The target is the Tox-PL domain-containing protein from Microbulbifer, and the binder is a 67-residue minibinder.

Target sequence: MSTYLVRAEWAIDHVKNTVRIKAGNRAEGINRRQDERVGTNDWITRGRKFARQQFAQRNLQPGLGEADIRAQVAAFSKCGNCTEQSALAFEYLRGRGERGLAWMGLPDQDHMFVVMGLHTQPRDNAFFSIGGGTPQGWGPNAVVCDPWYHEWFLVRDDWNRKIRHILNESGGALLPDGTWCKIQCRAYV

Starting binder, the first reference: MDEELRREFDEILENVRSGLPAREAMEEFDEFLEEFRRRSARMKNPELIDEFFELMFQFRRELREAQ

In silico complex, binder last:
């Protein structure tokens, strides 16, 4: 049994039950009492603006510094979408000493998640094809940790099925088999 | 931010500077943030959120320096 699956579950539990983050693109963040002038999406938008300002002021490292700032902002505002939730999961695992850990993005599908159990750093920019198998170089123990979808899975067993499901549900167009998708390693430790 | 919230924040910073342990300081700040969020939900001006994040980072900096 993969201990990466257990730790991925711990990270998701941290995001959902310790931080208790509200997503702005789900019912808990869209619905608003009539007397509320400031809602979940206002917090997310302003938090992202603040994070950009911190990068400019502090010359932070784009990858690891970005994950750190976005996780801090989200932990205090308790509001965040896939970017913030994956940053929280990434920083939780990093803080526990996890290595072989990447903060991954699908920029054309506006989605982000964490990958664990990597033996080497993934390419900063790579591609995979829908139905074409697992990304090259991730190794046999790679685990996806996706707090926004509430999913964690062993890549070698479930990548084709689960990534197609994630991509279709993140609001992108249906992607037929053979479609090439960009994938980015935004941070790695 | 109103004067009452400013006083509460300033008290938290004074406690941090006086050696309040990190765990307890975080608890006080979390309570302050919950109150700030509650009041801001009724305010006209979402720009108060920008002030919130400035206070958050000032608090984190002060806590780090006091440790």
């Amino acid at each position: 049994m993969s201990t990466y699956l257990v730790r991925a579950e711990w990270a998701i539990d941290h995001v959902k039950n310790t931080v208790r983050i509200k997503a702005g693109n789900r019912a808990e963040g869209i619905n608003r009492r009539q007397d509320e002038r400031v809602g979940t999406n206002d917090w997310i938008t302003r938090g992202r603006k603040f994070a950009r300002q911190q990068f400019a002021q502090r010359n932070l490292q784009p990858g690891l510094g970005e994950a750190d700032i976005r996780a801090q902002v989200a932990a205090f505002s308790k509001c965040g979408n896939c970017t913030e939730q994956s940053a929280l999961a990434f920083e939780y695992l990093r803080g526990r000493g996890e290595r072989g850990l990447a903060w991954m993005g699908l920029p054309d599908q506006d989605h982000m998640f964490v990958v664990m159990g990597l033996h080497t750093q993934p390419r900063d920019n790579a591609f995979f094809s829908i139905g074409g198998g697992t990304p090259q170089g991730w190794g046999p123990n790679a685990v996806v940790c996706d707090p926004w979808y509430h999913e964690w899975f062993l890549v070698r067993d479930d990548w084709n099925r689960k990534i197609r499901h994630i991509l279709n549900e993140s609001g992108g167009a249906l992607l037929p088999d053979g479609t090439w998708c960009k994938i980015q390693c935004r941070a790695y430790v | 931010m109103d004067e009452e919230l400013r006083r509460e924040f300033d008290e938290i910073l004074e406690n941090v500077r006086s050696g309040l342990p990190a765990r307890e300081a975080m608890e006080e700040f979390d309570e302050f943030l919950e109150e700030f969020r509650r009041r801001s939900a009724r305010m006209k001006n979402p720009e108060l959120i920008d002030e919130f994040f400035e206070l958050m980072f000032q608090f984190r900096r002060e806590l780090r320096e006091a440790q």

Structures and outcomes alike come from a computational model that scores predicted interfaces; nothing here is measured.

The first step takes a leucine in the binder's helix 3 and makes it polar: L55→N. In terms of binding, L55→N is predicted to be a large step backward from the reference. L55 has no lasting contact with the target, so the loss is not that of a direct contact. With N55, the model no longer settles on a dependable placement of the binder. A plausible reading is that L55 supports the binder's own packing, where a polar side chain fits poorly. The reference stays as it is.

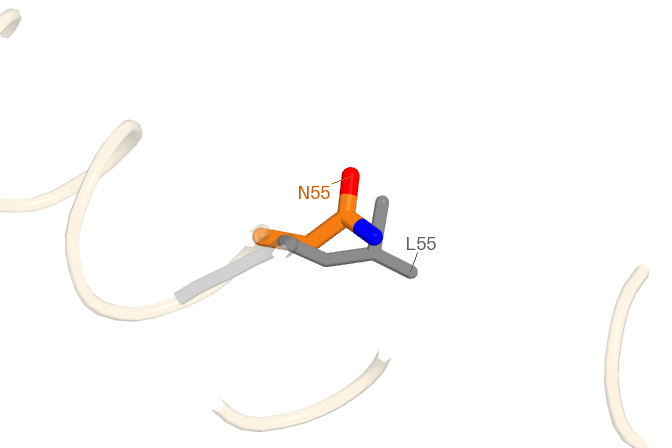
Close-up of L55→N, with the old side chain in gray and the new one in orange; no target residue is close enough to be drawn in blue. Throughout, dashed lines are the polar contacts of just the one model drawn; the text goes by what most predictions agree on, which may be fewer bonds.

The next step joins two mutations, S40→K in helix 2 and E54→P in helix 3. The double variant is thought to leave this binder about as able to bind the target. S40 only grazes the target's V38 and W43, and K40 makes no lasting contact. At position 54, both E and P pack against the target's F50, and that shared contact may be why little changes. Elsewhere, the backbone hydrogen bond from the binder's A41 to the target's R37 disappears, as does I49's contact with V38, while P46 gains one with D42. Neither mutation is carried forward.

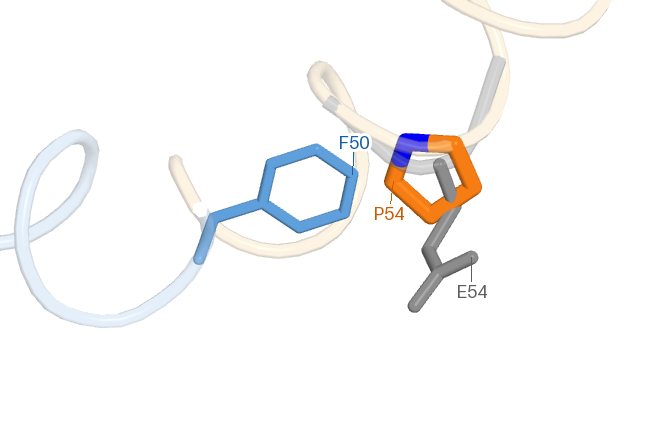
Close-up of E54→P beside the target's F50.

Now a change that keeps the charge and lengthens the side chain: D50→E, in helix 3. Following D50→E, this binder is expected to bind the target less tightly. In the reference, D50 packs against the target's R46 and forms a salt bridge with it, pairing negative with positive. E50 could in principle do the same, but the predicted complex is too uncertain to show whether it does. The extra length may suit this spot less well. D50 stays.

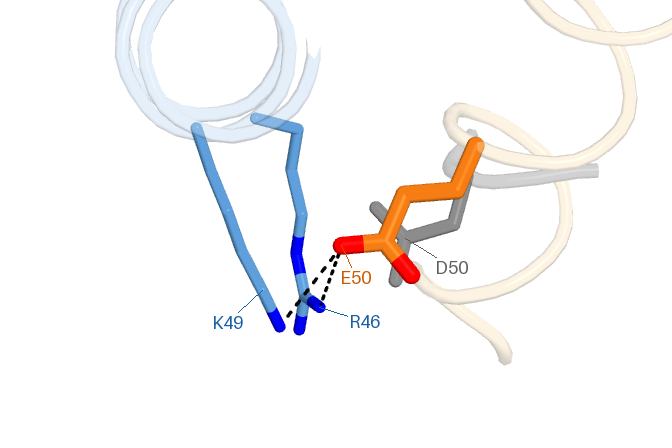
Close-up of D50→E, with the target's R46 and K49.

P46 sits near the start of helix 3, and the step here is P46→L. P46→L is predicted to be neutral for binding, with the outcome about the same as the reference. P46 lies at the edge of the interface, lightly touching the target's V38 and R46; L46 packs more firmly, on V38 and D42. Two contacts vanish elsewhere: M26 with the target's F76, and F57 with its R58. Those losses may offset the gain. P46 remains in the reference.

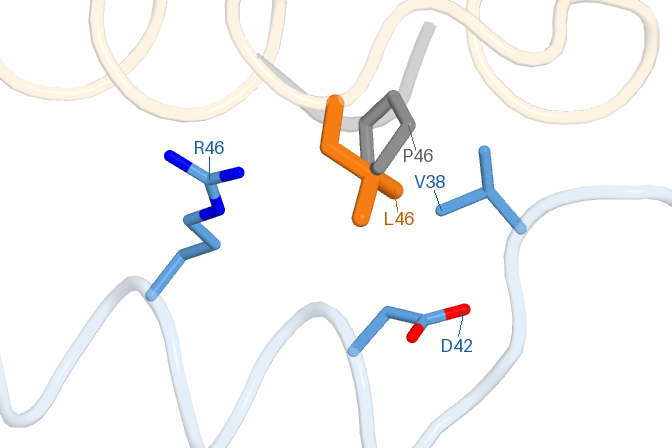
Close-up of P46→L, with the target's V38, D42 and R46.

The step at F53, in the middle of helix 3, is F53→D. With F53→D in place, the target is predicted to be engaged far worse than by the reference. F53 is the binder's broadest contact, packing against the target's W43, R46, G47, F50, V73 and S77. D53 leaves no reliable predicted interface. The likely reason is that a small, charged side chain cannot replace a large aromatic one in a largely hydrophobic setting. F53 is kept.

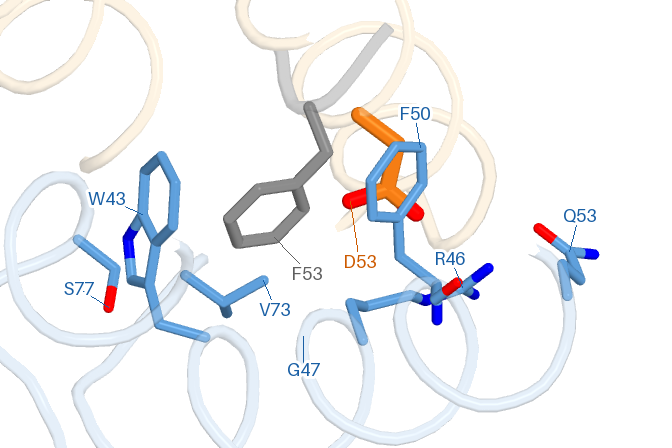
Close-up of F53→D, the variant laid onto the earlier design's pose, with target residues including W43, F50 and V73.

Two mutations come together again: A41→S at the end of helix 2 and P46→A at the start of helix 3. In terms of binding, the pair is predicted to be a step backward from the reference. A41's backbone hydrogen bond to the target's R37 is lost, and S41 only brushes the target's E36. A46, meanwhile, packs on R46. The lost hydrogen bond is not a sufficient explanation, since it also disappears in the S40→K, E54→P variant without a clear cost. Nothing here separates the two mutations, and neither is kept.

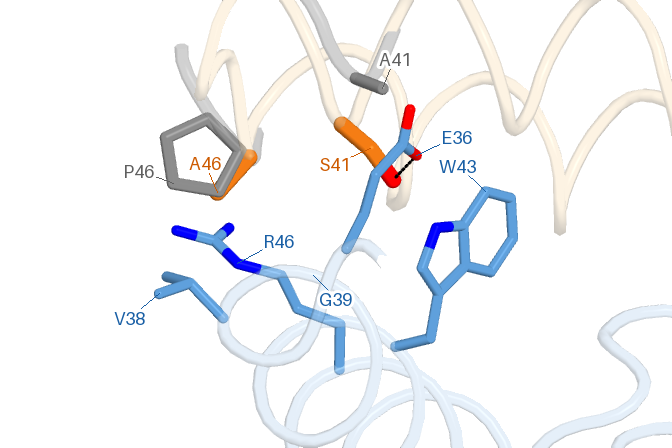
Close-up of A41→S and P46→A, with target residues including E36, V38, W43 and R46.

In helix 2, R37 packs against the target's W43, and the step is R37→M. The R37→M variant is thought to leave this binder far less able to bind the target. Methionine is also long and flexible, but it has no charge, and its predicted complex is not dependable enough to read contacts from. The loss of positive charge is the likeliest cause. R37 stays.

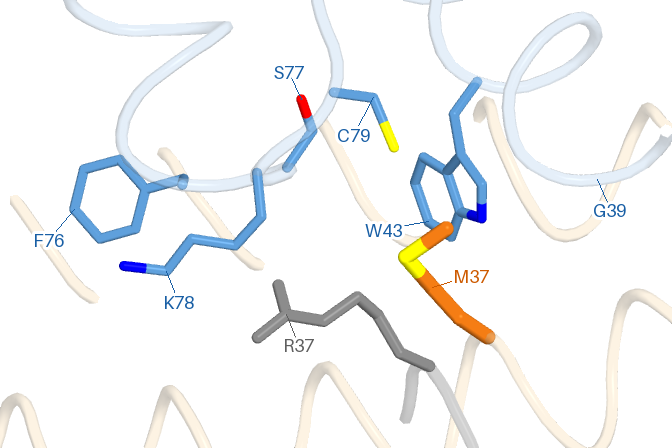
Close-up of R37→M, with target residues including W43, F76, S77 and K78.

The next pair is M26→F in helix 2 and F53→L in helix 3. Following this double change, the binder is expected to bind the target less tightly. In the reference, M26 packs on the target's F76, while F53 makes its broad contact around W43 and F50. The variant gives no trustworthy interface, so its contacts cannot explain the result, and the pair alone cannot say which mutation matters more. Both are dropped.

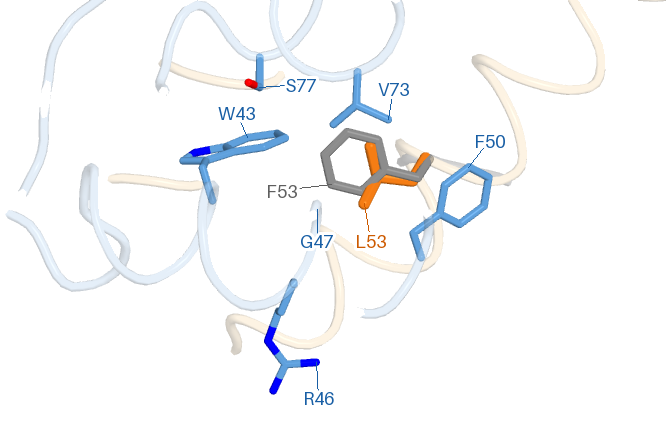
Close-up of F53→L, with target residues including W43, F50, V73 and S77.

Two neighbors in helix 2 change next: F36→V and R37→K. Together they are predicted to be favorable for binding. V36 still packs on the target's W43, with a smaller side chain. K37 keeps the positive charge and the W43 contact, and its side chain adds a hydrogen bond to the backbone of the target's S77. That new bond may contribute, though the shares of the two mutations are not separated. A41's hydrogen bond to the target's R37 is absent again. V36 and K37 both enter the reference.

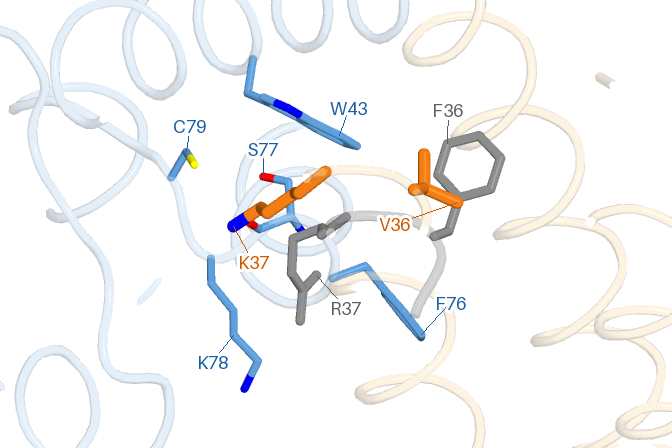
Close-up of R37→K and F36→V, with target residues including W43, F76, S77 and K78.

Helix 3 also carries R60, and the step is R60→S. With R60→S in place, the target is predicted to be engaged about as well as by the reference. R60 packs on the target's Q72 and F76 and hydrogen-bonds to Q72. S60 is too short to keep the Q72 contacts but still packs on F76, so the Q72 bond appears to add little. R60 is retained.

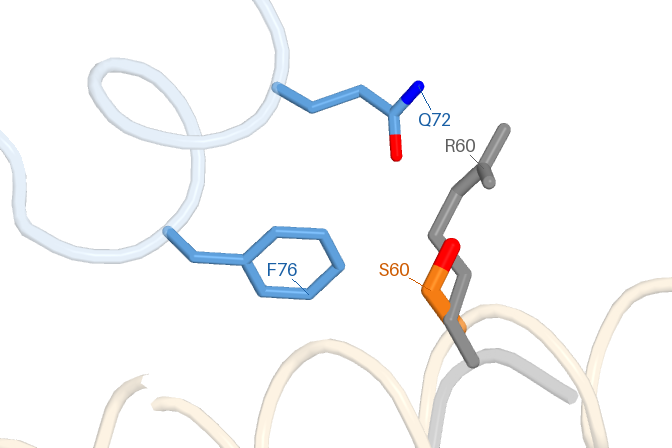
Close-up of R60→S, with the target's Q72 and F76.

P46→L returns, now alongside V36 and K37. In terms of binding, P46→L is predicted to be an improvement over the reference. P46 packs on the target's R46; L46 keeps that contact and adds one with D42. The larger hydrophobic side chain may simply cover more of the target. Why the same mutation is neutral in the starting binder is not clear from the contacts. L46 is carried forward.

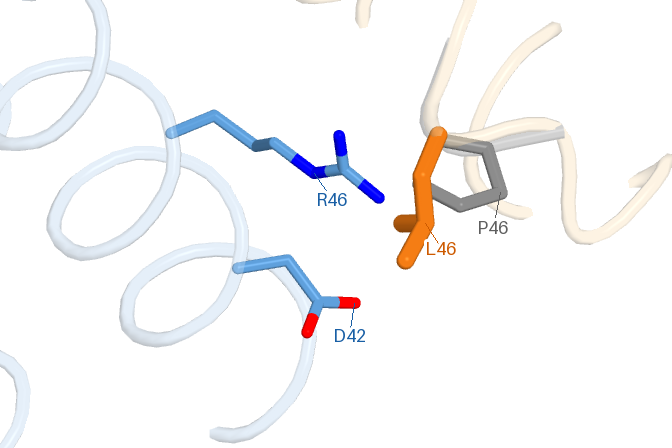
Close-up of P46→L, with the target's D42 and R46.

Position 60 is tested again, this time with R60→Q. The R60→Q variant is thought to leave this binder about as able to bind the target. Q60 is uncharged, yet it keeps the hydrogen bond to the target's Q72 and the packing on F76. Together with S60, this suggests that position 60 does not need a positive charge. R60 stays.

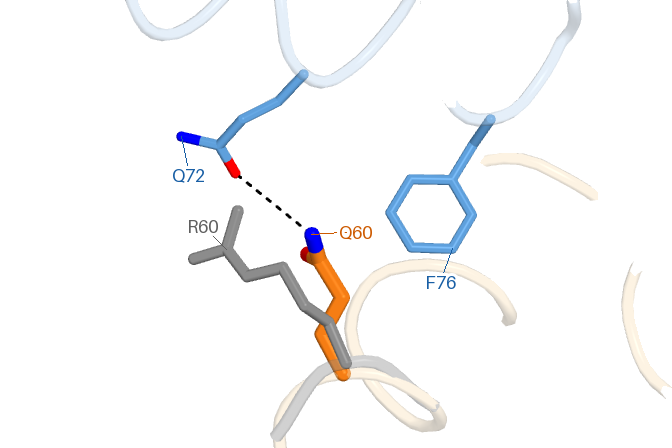
Close-up of R60→Q, with the target's Q72 and F76.

Further along helix 3, the step is F57→L, from an aromatic side chain to a smaller hydrophobic one. Following F57→L, this binder is expected to bind the target more tightly. F57 packs on the target's F50, Q54 and I69, whereas L57 keeps only F50. Fewer contacts with a better outcome is a result the contacts do not explain. L57 joins the reference.

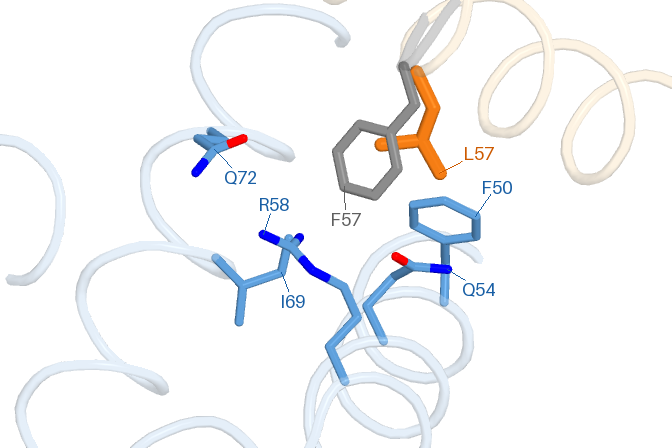
Close-up of F57→L, with target residues including F50, Q54 and I69.

F53→L now appears alone. It is predicted to be unfavorable for binding. F53 reaches six target residues, from W43 to S77; L53 packs only on F50. Leucine is hydrophobic but smaller and not aromatic, so it probably fills this site less completely. The result also suggests that F53→L contributes to the loss seen when it is paired with M26→F. F53 is kept.

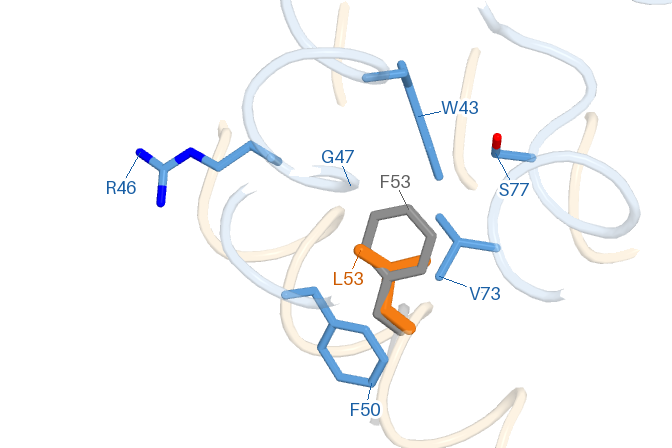
Close-up of F53→L, with target residues including W43, R46, F50 and V73.

The last step exchanges one positive side chain for another: K37→R. With K37→R in place, the target is predicted to be engaged worse than by the reference. R37 shows the same listed contacts as K37: packing on the target's W43 and a side-chain hydrogen bond to the backbone of S77. The contacts therefore do not explain the difference. K37 stays.

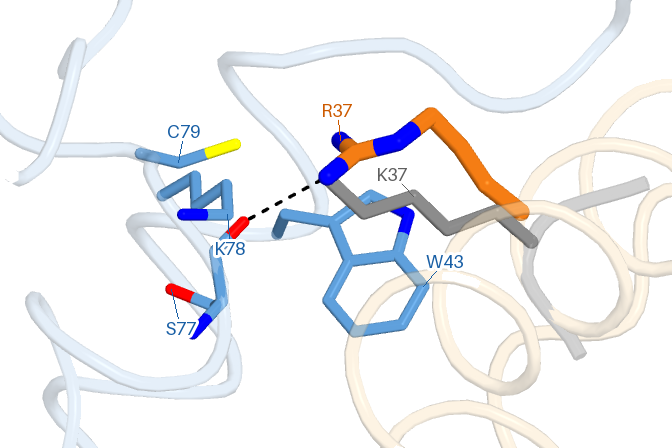
Close-up of K37→R, with the target's W43, S77, K78 and C79.

The best design is thus the reference reached with F57→L. It carries F36→V, R37→K, P46→L and F57→L, and is predicted to bind far better than the starting binder.

Final binder: MDEELRREFDEILENVRSGLPAREAMEEFDEFLEEVKRRSARMKNLELIDEFFELMLQFRRELREAQ

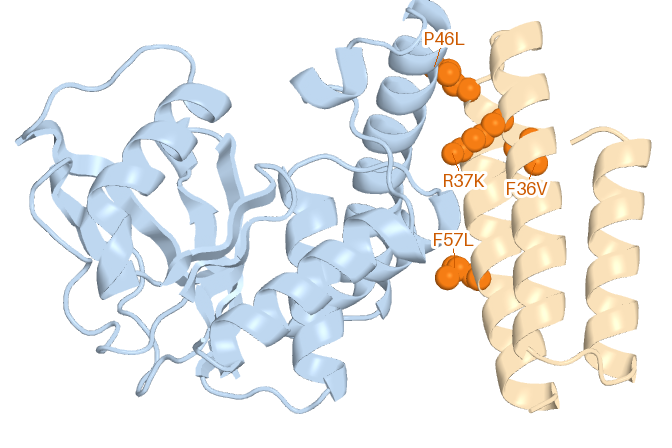
The whole final complex, with the target in pale blue, the binder in pale orange and the side chains that differ from the start as orange spheres.

What does this target want from a binder? The predictions favor a hydrophobic face on helices 2 and 3, set against the target's W43, F50 and F76, with charged side chains placed among it. Position 53 carries the broadest contact and calls for phenylalanine: leucine is worse, and aspartate far worse. Position 37 needs a positive charge near W43 and S77, with lysine favored over arginine and methionine far worse. Position 50 favors aspartate, paired with the target's R46, over the longer glutamate.

Leucine suits positions 46 and 57, although at 46 its benefit appears only after V36 and K37 are present. Position 55 also favors leucine over asparagine, despite making no direct contact. Position 60 is tolerant, accepting arginine, serine or glutamine. Valine at 36 is tested only together with K37, so its own value remains open, as do the separate effects of M26→F and A41→S. Above all, the predictions advise against putting a negative charge at 53, removing the positive charge at 37, or judging a mutation by its number of contacts alone.